# Shaping a minibinder interface on thiopurine S-methyltransferase

The starting design is a 91-residue, three-helix minibinder with no reliably predicted position on its target, a thiopurine S-methyltransferase from Pseudomonadota. All structures and binding effects described here are computed, not measured.

Target sequence: MNMDTDYWRERWARSETGFHQKEINPHLQRFWSALNLTSGSRVFVPLCGKSRDMLWLRAQGHEVVGVEISPLAVEAFFAESGLHASVTKHDTFSIYQTEGIRLYCGDFFQLTSEDMAGVSAVFDRASLIALPPSMRSAYAAHMQTILVSGVNTLLVTFDYPQHEMQGPPFSVKEPEVRALYEKMGEVRLLNSADILDQEPRFRDKGITQLQENIFLVTHNPR

Starting binder: MSKVTPEARRRAYSLLLRAFSLMYDLNEYADDDEEYRSLKKEAERAADRLEEGEVKNDDEVEELARELNELIEALEELRDIYEAIRDAARS

The predicted pose of the binder on its target:
């Protein structure tokens, strides 16, 4: 079967629309602001990829710490942002540093409490929901190990019937969030909204409901 | 009793983390790609095998790691293809 140019243009147009849908959610911005973090506060973005979240957080006056295992994603972030980073080696990481952003290129599970020194908040929009069930407990447990008491995590999850879509992003429902984090601290549901109409790509897969949940998790490991 | 060392188990988790991070990005624009859907199923089966104790020892972890590395390479190639298509379609 011969594919013509129009076929590829249409396929790409759907992909470009998906890329543009990664803009920062206004409700998420509002809830982040409500944390009342001081100017210059150090914040952590786990599994950050090419996420524009780090740029937004830096624009809010934060020192942003990220971790991303893919060197290509790290280099794409700096290239697409027009930022230049110095690179140093530290243990198993390559650390990319620019003003207001420190990006650990390597394995999240190798981060230590010393790497996380001074972190007062976590922005988790695209990390937990990227993980299959078998990895979520280990992820949450490692976060508890490397973060100090009093750190707040703003966590975004989706709730949809898992049998209707394979993932990622996965459905991580409120009972599971509480099970993952409640032993480590308090879990509060700040917002829940059906966003399926804004996500045609998911609707076209046949899912019947797509709830976006925003949680505040306050770490208290004792 | 499992004979998988903690270090070997952590390495398998790290490879799965890399695979799923790539898939999260690819799902934004490659979800209807048949090769991608096949690779996604392979990653999920690998995660299930590790969780369910089907990987009995460090030799089997090494075999899983080879499979995951091949899968990661295929996912990275797919990402490169879709990014090239995106770049070519921009004016």
């Amino acid at each position: 079967m011969n594919m013509d140019t129009d076929y590829w243009r249409e396929r790409w147009a759907r992909s470009e629309t998906g890329f543009h849908q990664k803009e920062i959610n206004p409700h998420l911005q509002r809830f982040w602001s409500a944390l009342n973090l001081t100017s210059g506060s150090r914040v952590f973005v786990p599994l950050c990829g090419k996420s524009r979240d780090m740029l937004w957080l830096r624009a809010q006056g934060h020192e942003v710490v990220g971790v991303e295992i893919s060197p290509l994603a790290v280099e794409a972030f700096f290239a697409e942002s027009g930022l230049h980073a110095s690179v140093t080696k530290h243990d198993t990481f390559s650390i990319y540093q620019t003003e207001g952003i420190r990006l650990y290129c390597g394995d999240f599970f190798q981060l230590t409490s010393e790497d996380m020194a001074g972190v007062s908040a976590v922005f988790d929009r695209a990390s937990l929901i990227a993980l299959p069930p078998s990895m979520r407990s280990a992820y949450a447990a490692h976060m508890q190990t490397i973060l100090v008491s009093g750190v707040n995590t703003l966590l975004v999850t989706f709730d949809y019937p898992q049998h209707e879509m394979q993932g990622p992003p996965f459905s991580v429902k409120e009972p599971e969030v509480r099970a993952l984090y409640e032993k480590m601290g308090e879990v509060r549901l700040l917002n829940s909204a059906d966003i399926l109409d804004q996500e045609p790509r998911f609707r076209d897969k046949g899912i019947t409901q797509l709830q976006e949940n925003i949680f505040l998790v306050t770490h208290n490991p004792r | 009793m499992s004979k998988v060392t903690p270090e070997a188990r952590r390495r398998a988790y790290s490879l799965l983390l890399r695979a799923f991070s790539l898939m999260y990005d690819l799902n934004e624009y490659a979800d209807d790609d048949e090769e991608y859907r096949s690779l996604k199923k392979e990653a999920e089966r690998a995660a299930d095998r590790l969780e369910e104790g089907e990987v009995k020892n460090d030799d089997e972890v090494e075999e899983l790691a080879r499979e995951l590395n091949e899968l990661i390479e295929a996912l990275e190639e797919l990402r490169d293809i879709y990014e090239a298509i995106r770049d070519a379609a921009r004016s």

Each trial makes substitutions in the current lead, initially this starting design.

## The three helical faces

Trial 1 makes E51K in helix 2, where the unsettled pose leaves Glu51 without assignable contacts. In terms of predicted binding, this is an improvement, and it becomes the lead. Lys51 lies against target Ser134. Removing an acidic group may help, although this contact hardly explains the gain.

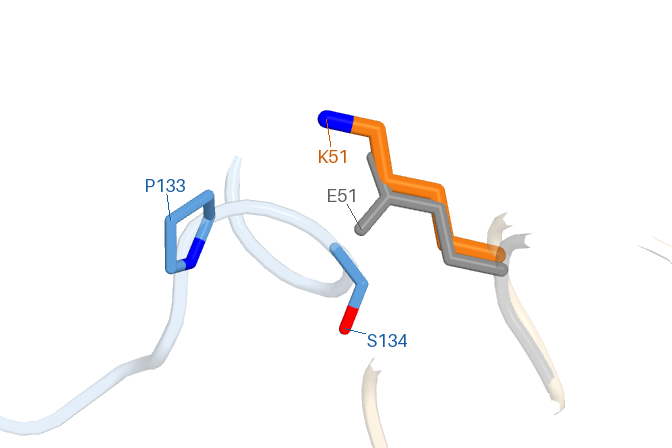
E51K near target Pro133 and Ser134, with the old side chain gray, the new one orange and target residues blue. Throughout, dashed lines are the polar contacts of just the one model drawn; the text counts only contacts that most of the models share.

Trial 2 combines R10L+L16I+I81M. In helix 1, Arg10 grazes target Gln110 and Leu16 rests on target Met135, while Ile81 in helix 3 meets target Trp8. Binding is expected to decrease, so the lead stands. The pose becomes uncertain, perhaps because reshaped side chains disturb the hydrophobic fit, but no substitution is isolated.

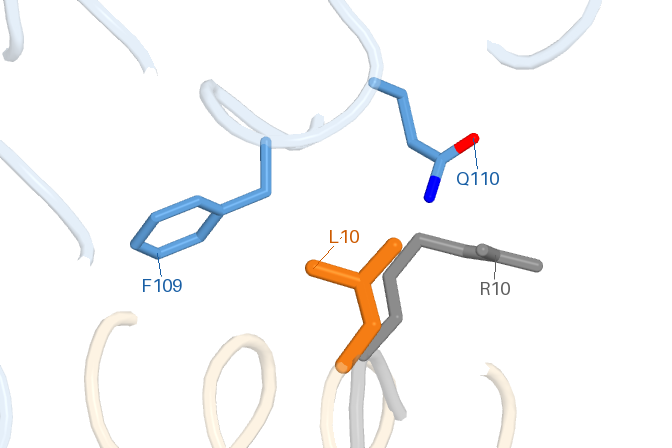
R10L beside target Phe109 and Gln110.

Trial 3 tests D25L+E76R+Y82W. Asp25 (helix 1) and Glu76 (helix 3) have no steady partners, whereas Tyr82 (helix 3) contacts target Trp8 and hydrogen-bonds to target Arg11. The set is likely beneficial for binding and is carried forward. Leu25 meets target Lys50, Arg76 brushes target Leu72, and Trp82 lies against target Arg11. Binder Arg86 also leaves the like charge of target Lys50, so added packing and reduced repulsion may both contribute.

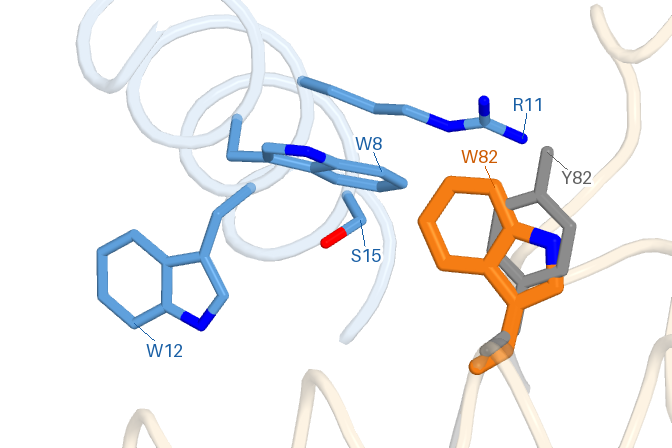
Y82W among target Trp8, Arg11, Trp12 and Ser15.

Trial 4 introduces A47V+R79K+A89L. Ala47 in helix 2 touches target Pro132 and makes a backbone hydrogen bond to target Ser134. In helix 3, Arg79 bonds to the backbone of target Leu72 and Ala89 meets target Trp12. The variant is predicted to keep roughly the lead's affinity and is not retained. Val47 and Leu89 keep their packing partners, Lys79 disengages and the pose shifts, with gains and losses apparently cancelling.

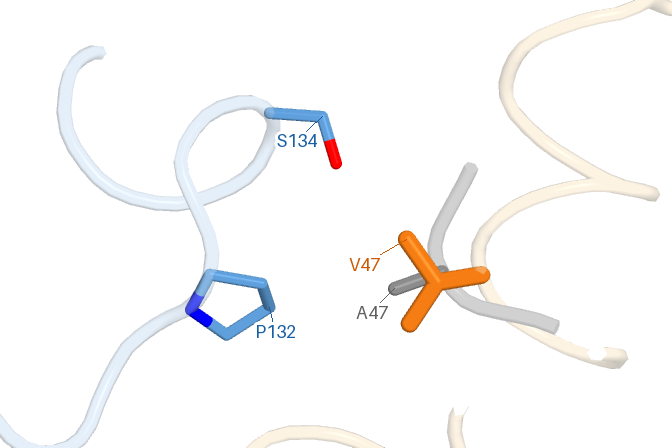
A47V beside target Pro132 and Ser134.

Trial 5 makes K51Y+W82E+I85L, replacing residues that lie against target Ser134, Arg11 and Trp8, respectively. The variant should bind more tightly and becomes the lead. Tyr51 stays on target Ser134, Glu82 skims target Trp12, and Leu85 spans target Trp8 and Arg9. Binder Tyr29 and Ala30 now reach target Trp8, and binder Glu28 pairs with target Arg201. Better seating against the target's first helix is a plausible shared effect.

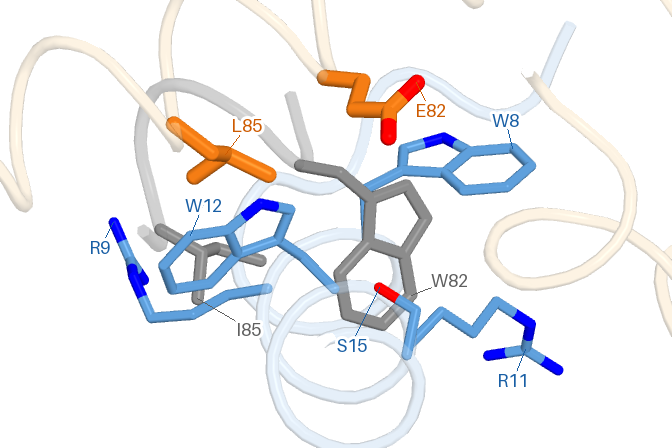
I85L and W82E facing target Trp8, Arg9, Arg11 and Trp12.

## Helix 1 and the adjoining loop

Trial 6 pairs S21A+D31E. Ser21 in helix 1 lightly touches target Ile69, and Asp31 in the following loop forms a salt bridge with target Lys205. The prediction is a much worse binder, which is discarded. No dependable pose remains, and this pair alone cannot separate the lost hydroxyl from the lengthened acid.

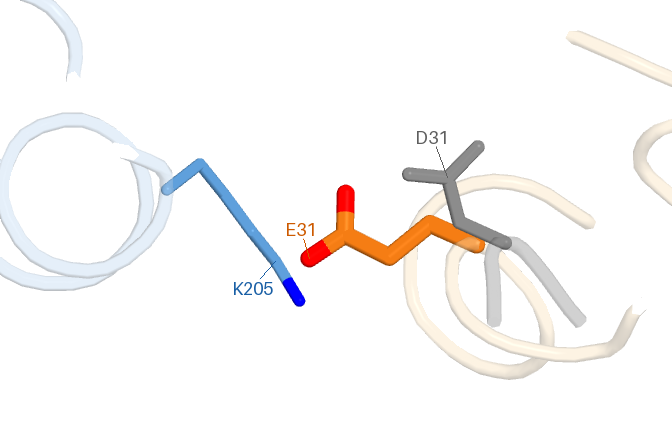
D31E beside target Lys205.

Trial 7 makes L17Y+R18Q in helix 1, where Leu17 contacts target Leu47 and Arg18 contacts target Ile69. For modelled binding this is a step forward, and both are kept. Gln18 preserves its contact, while Tyr17 nestles among target Phe108, Phe109, Leu131 and Tyr139 and hydrogen-bonds to target Ser127. A ring with a polar tip seems suited to this pocket, though the pair shares the credit.

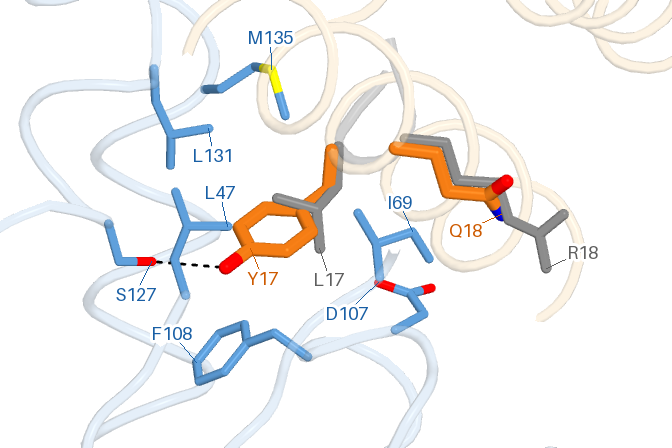
L17Y and R18Q near target Leu47, Ile69, Phe108, Ser127 and Leu131.

Trial 8 combines F20L+N27R+R90F. In helix 1, Phe20 sits against target Pro132, Met135 and Phe170, and Asn27 bonds to the backbone of target Pro168. Arg90 in helix 3 pairs with target Glu80. Binding is expected to fall sharply, leaving the lead unchanged. The pose is no longer dependable, possibly because aromatic packing and polar partners are removed together.

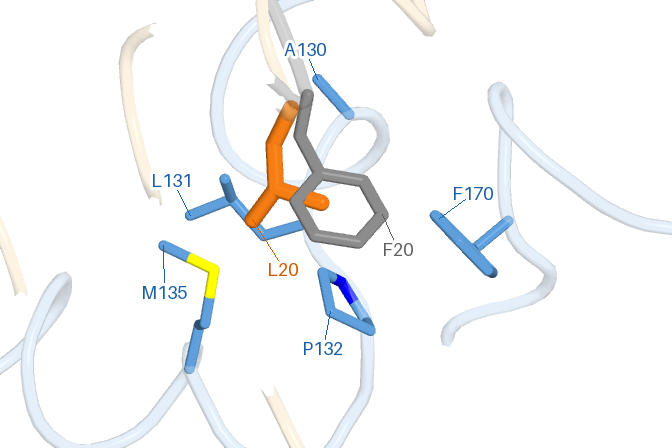
F20L laid onto the earlier design's pose, near target Pro132, Met135 and Phe170.

Trial 9 isolates D31E at the salt bridge to target Lys205. It is likely detrimental to binding and is dropped. Glu31 keeps the bridge, but binder Asp32 and Lys40 lose their packing on target Arg11 and Gln166, suggesting that the extra methylene displaces the loop. The milder loss hints that S21A contributed in trial 6.

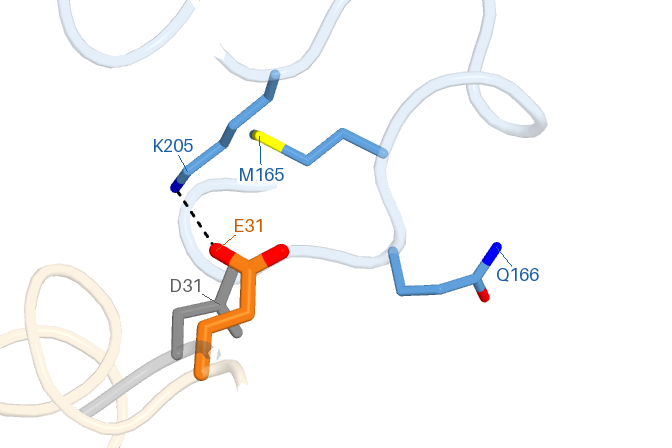
D31E near target Met165, Gln166 and Lys205.

Trial 10 makes S14G, removing a helix 1 hydroxyl that bonds to target Asp107 and Gln110. The variant is predicted to gain affinity and becomes the lead. Gly14 only skims target Ile69, Asp107 and Phe109, but binder Asn27 gains a backbone hydrogen bond to target Lys205. Although some peripheral contacts disappear, the missing side chain may let the helix settle more comfortably.

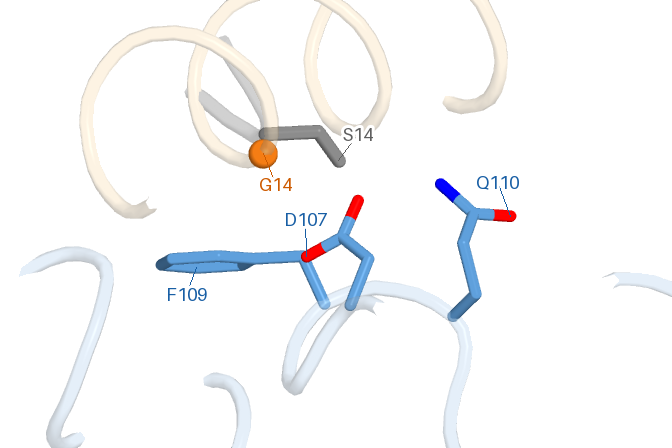
S14G beside target Asp107, Phe109 and Gln110.

Trial 11 tests N27S, where Asn27 bonds to both target Pro168 and Lys205. The variant should bind far less tightly and is set aside. Ser27 loses both bonds and merely brushes target Pro168, Pro169 and Lys205. Serine is probably too short to replace the amide's link to the target backbone.

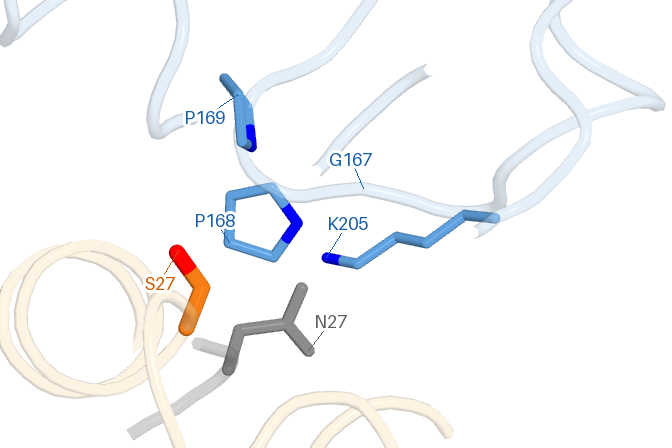
N27S near target Gly167, Pro168, Pro169 and Lys205.

Trial 12 combines R10K+D31E+E82Y. Arg10 grazes target Asp107, Phe109, Gln110 and His142, Asp31 pairs with target Lys205, and Glu82 rests on target Trp12. The prediction is a worse binder, so the lead holds. Lys10 and Glu31 keep their partners, while Tyr82 just reaches target Arg11. Binder residues 30, 32 and 33 lose contacts with the target's first helix, again suggesting a disturbed loop.

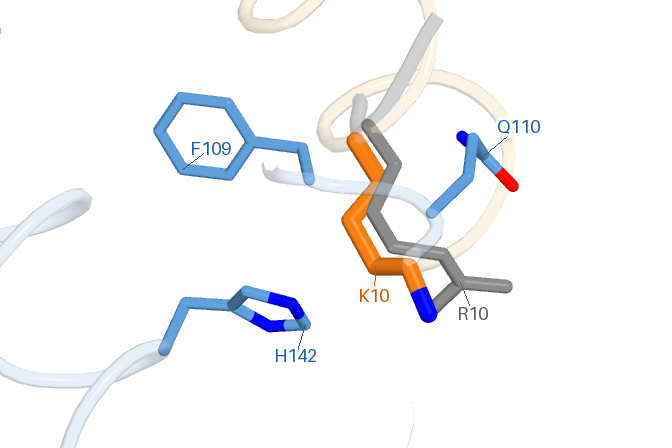
R10K beside target Phe109, Gln110 and His142.

## The hydrophobic patches and their rims

Trial 13 makes Y17H+Y51F+E83R. Tyr17 fills its pocket, Tyr51 lies on target Ser134, and Glu83 in helix 3 grazes target Leu72. In terms of predicted binding this is a large step backward, and it is rejected. Phe51 adds target Met135 and Arg83 rests on target Leu72, but His17 retains only target Phe108 and Leu131. An underfilled pocket lacking its hydrogen bond is a plausible cause, though not an isolated one.

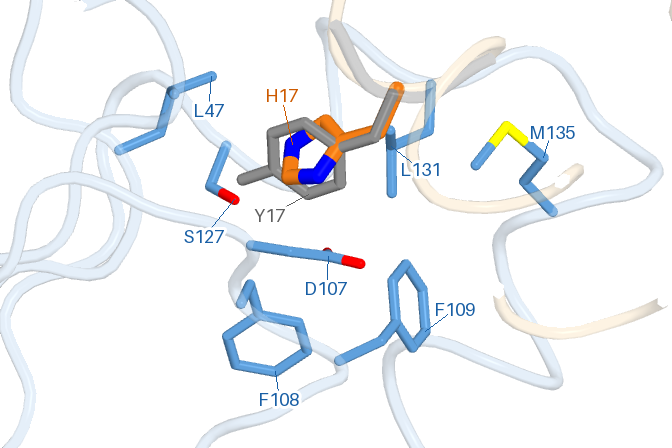
Y17H among target Phe108, Phe109, Ser127 and Leu131.

Trial 14 introduces M23A in helix 1, where Met23 covers target Pro168. Binding is expected to decrease greatly, and methionine stays. Ala23 still touches the proline, yet binder Tyr13 and Ala47 leave target Met135 and binder Asp48 loses its backbone bond to target Ser134. The longer side chain may brace the wider interface.

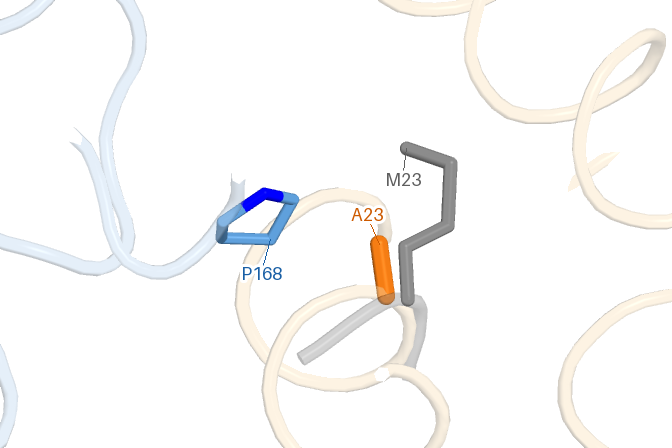
M23A against target Pro168.

Trial 15 tests D31E+E82Y, altering the partners of target Lys205 and Trp12. The pair is likely detrimental to binding and is not kept. Glu31 retains its bridge and Tyr82 meets target Trp8, while binder Ala30 and Asp33 lose target Trp8 and Tyr7, respectively. The setback in trial 12 therefore does not require R10K.

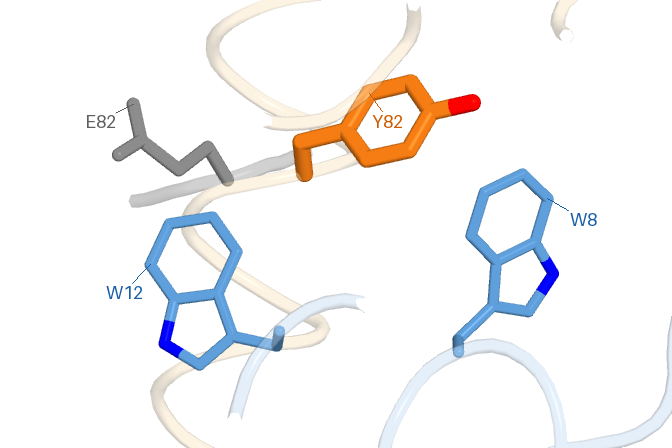
E82Y beside target Trp8 and Trp12.

Trial 16 combines D31E+D48E+Y51K. Asp31 pairs with target Lys205, while in helix 2 Asp48 hydrogen-bonds to target Ser134 and Tyr51 lies against it. Affinity is predicted to stay about level, and the lead is retained. Glu31 and Lys51 keep their partners, but Glu48 loses its bonds. The contacts do not explain why D31E is tolerated here.

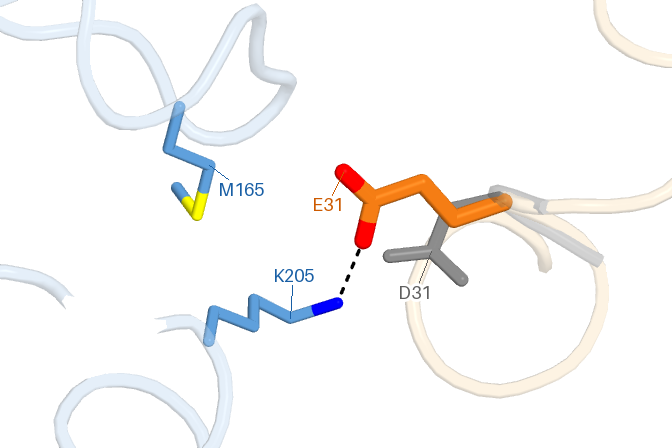
D31E near target Met165 and Lys205.

Trial 17 makes Y29D at the end of helix 1, where Tyr29 packs among target Trp8, Arg11 and Trp12. The variant should bind less tightly and is dropped. Asp29 forms a salt bridge with target Arg14, but an exposed charge pair probably cannot repay the lost aromatic packing.

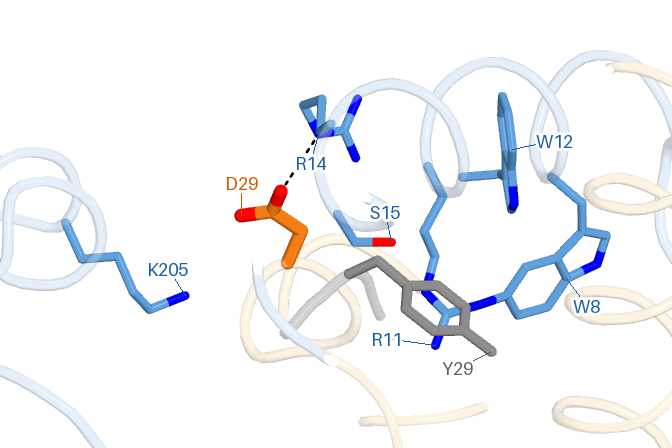
Y29D among target Trp8, Arg11, Trp12 and Arg14.

Trial 18 tests Y13H in helix 1, where Tyr13 covers target Phe109, Met135 and Ala138. The prediction is a much worse binder, and tyrosine stays. His13 keeps only target Phe109, and binder Tyr17 loses target Ser127 and Tyr139. The smaller, more polar ring appears to unsettle the neighbouring pocket as well.

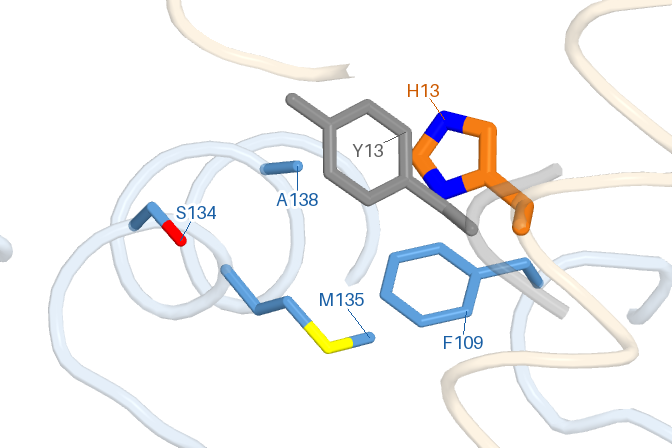
Y13H near target Phe109, Met135 and Ala138.

## The assembled interface

The best design comes from trial 10 and carries S14G+L17Y+R18Q+D25L+E51Y+E76R+Y82E+I85L relative to the start. It has a confidently modelled interface and is predicted to bind far better than the starting design.

Final binder: MSKVTPEARRRAYGLLYQAFSLMYLLNEYADDDEEYRSLKKEAERAADRLYEGEVKNDDEVEELARELNELIEALRELRDIEEALRDAARS

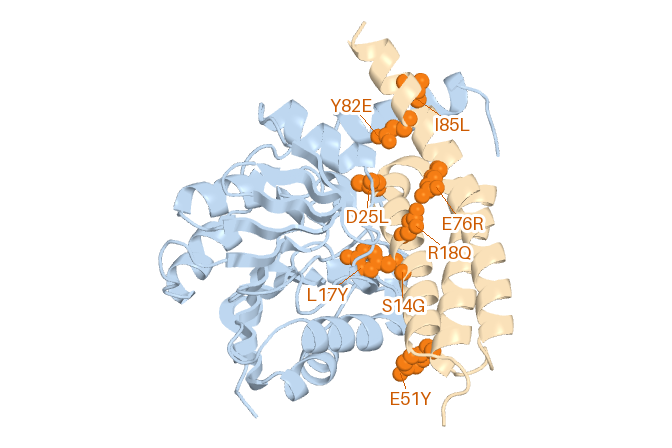
The final complex, with the target pale blue, the binder pale orange and side chains that differ from the start as orange spheres.

The predictions favor an interface carried by binder helix 1. Large aromatics at binder positions 13, 17 and 20 cover the target patch around Phe109, Leu131 and Met135, with Tyr17 also supplying a hydroxyl to target Ser127. Position 14 does better as glycine than as serine. Target Pro168 calls for a long hydrophobic side chain at binder position 23 and an amide at 27. Target Trp8 and Trp12 suit an aromatic at binder position 29, supported by aliphatic residues in helix 3, and target Lys205 generally prefers the short acid Asp31.

The predictions argue against shortening the binder's side chains at 23 or 27, replacing Tyr13 and probably Tyr17 with histidine, and trading the ring at 29 for a charge.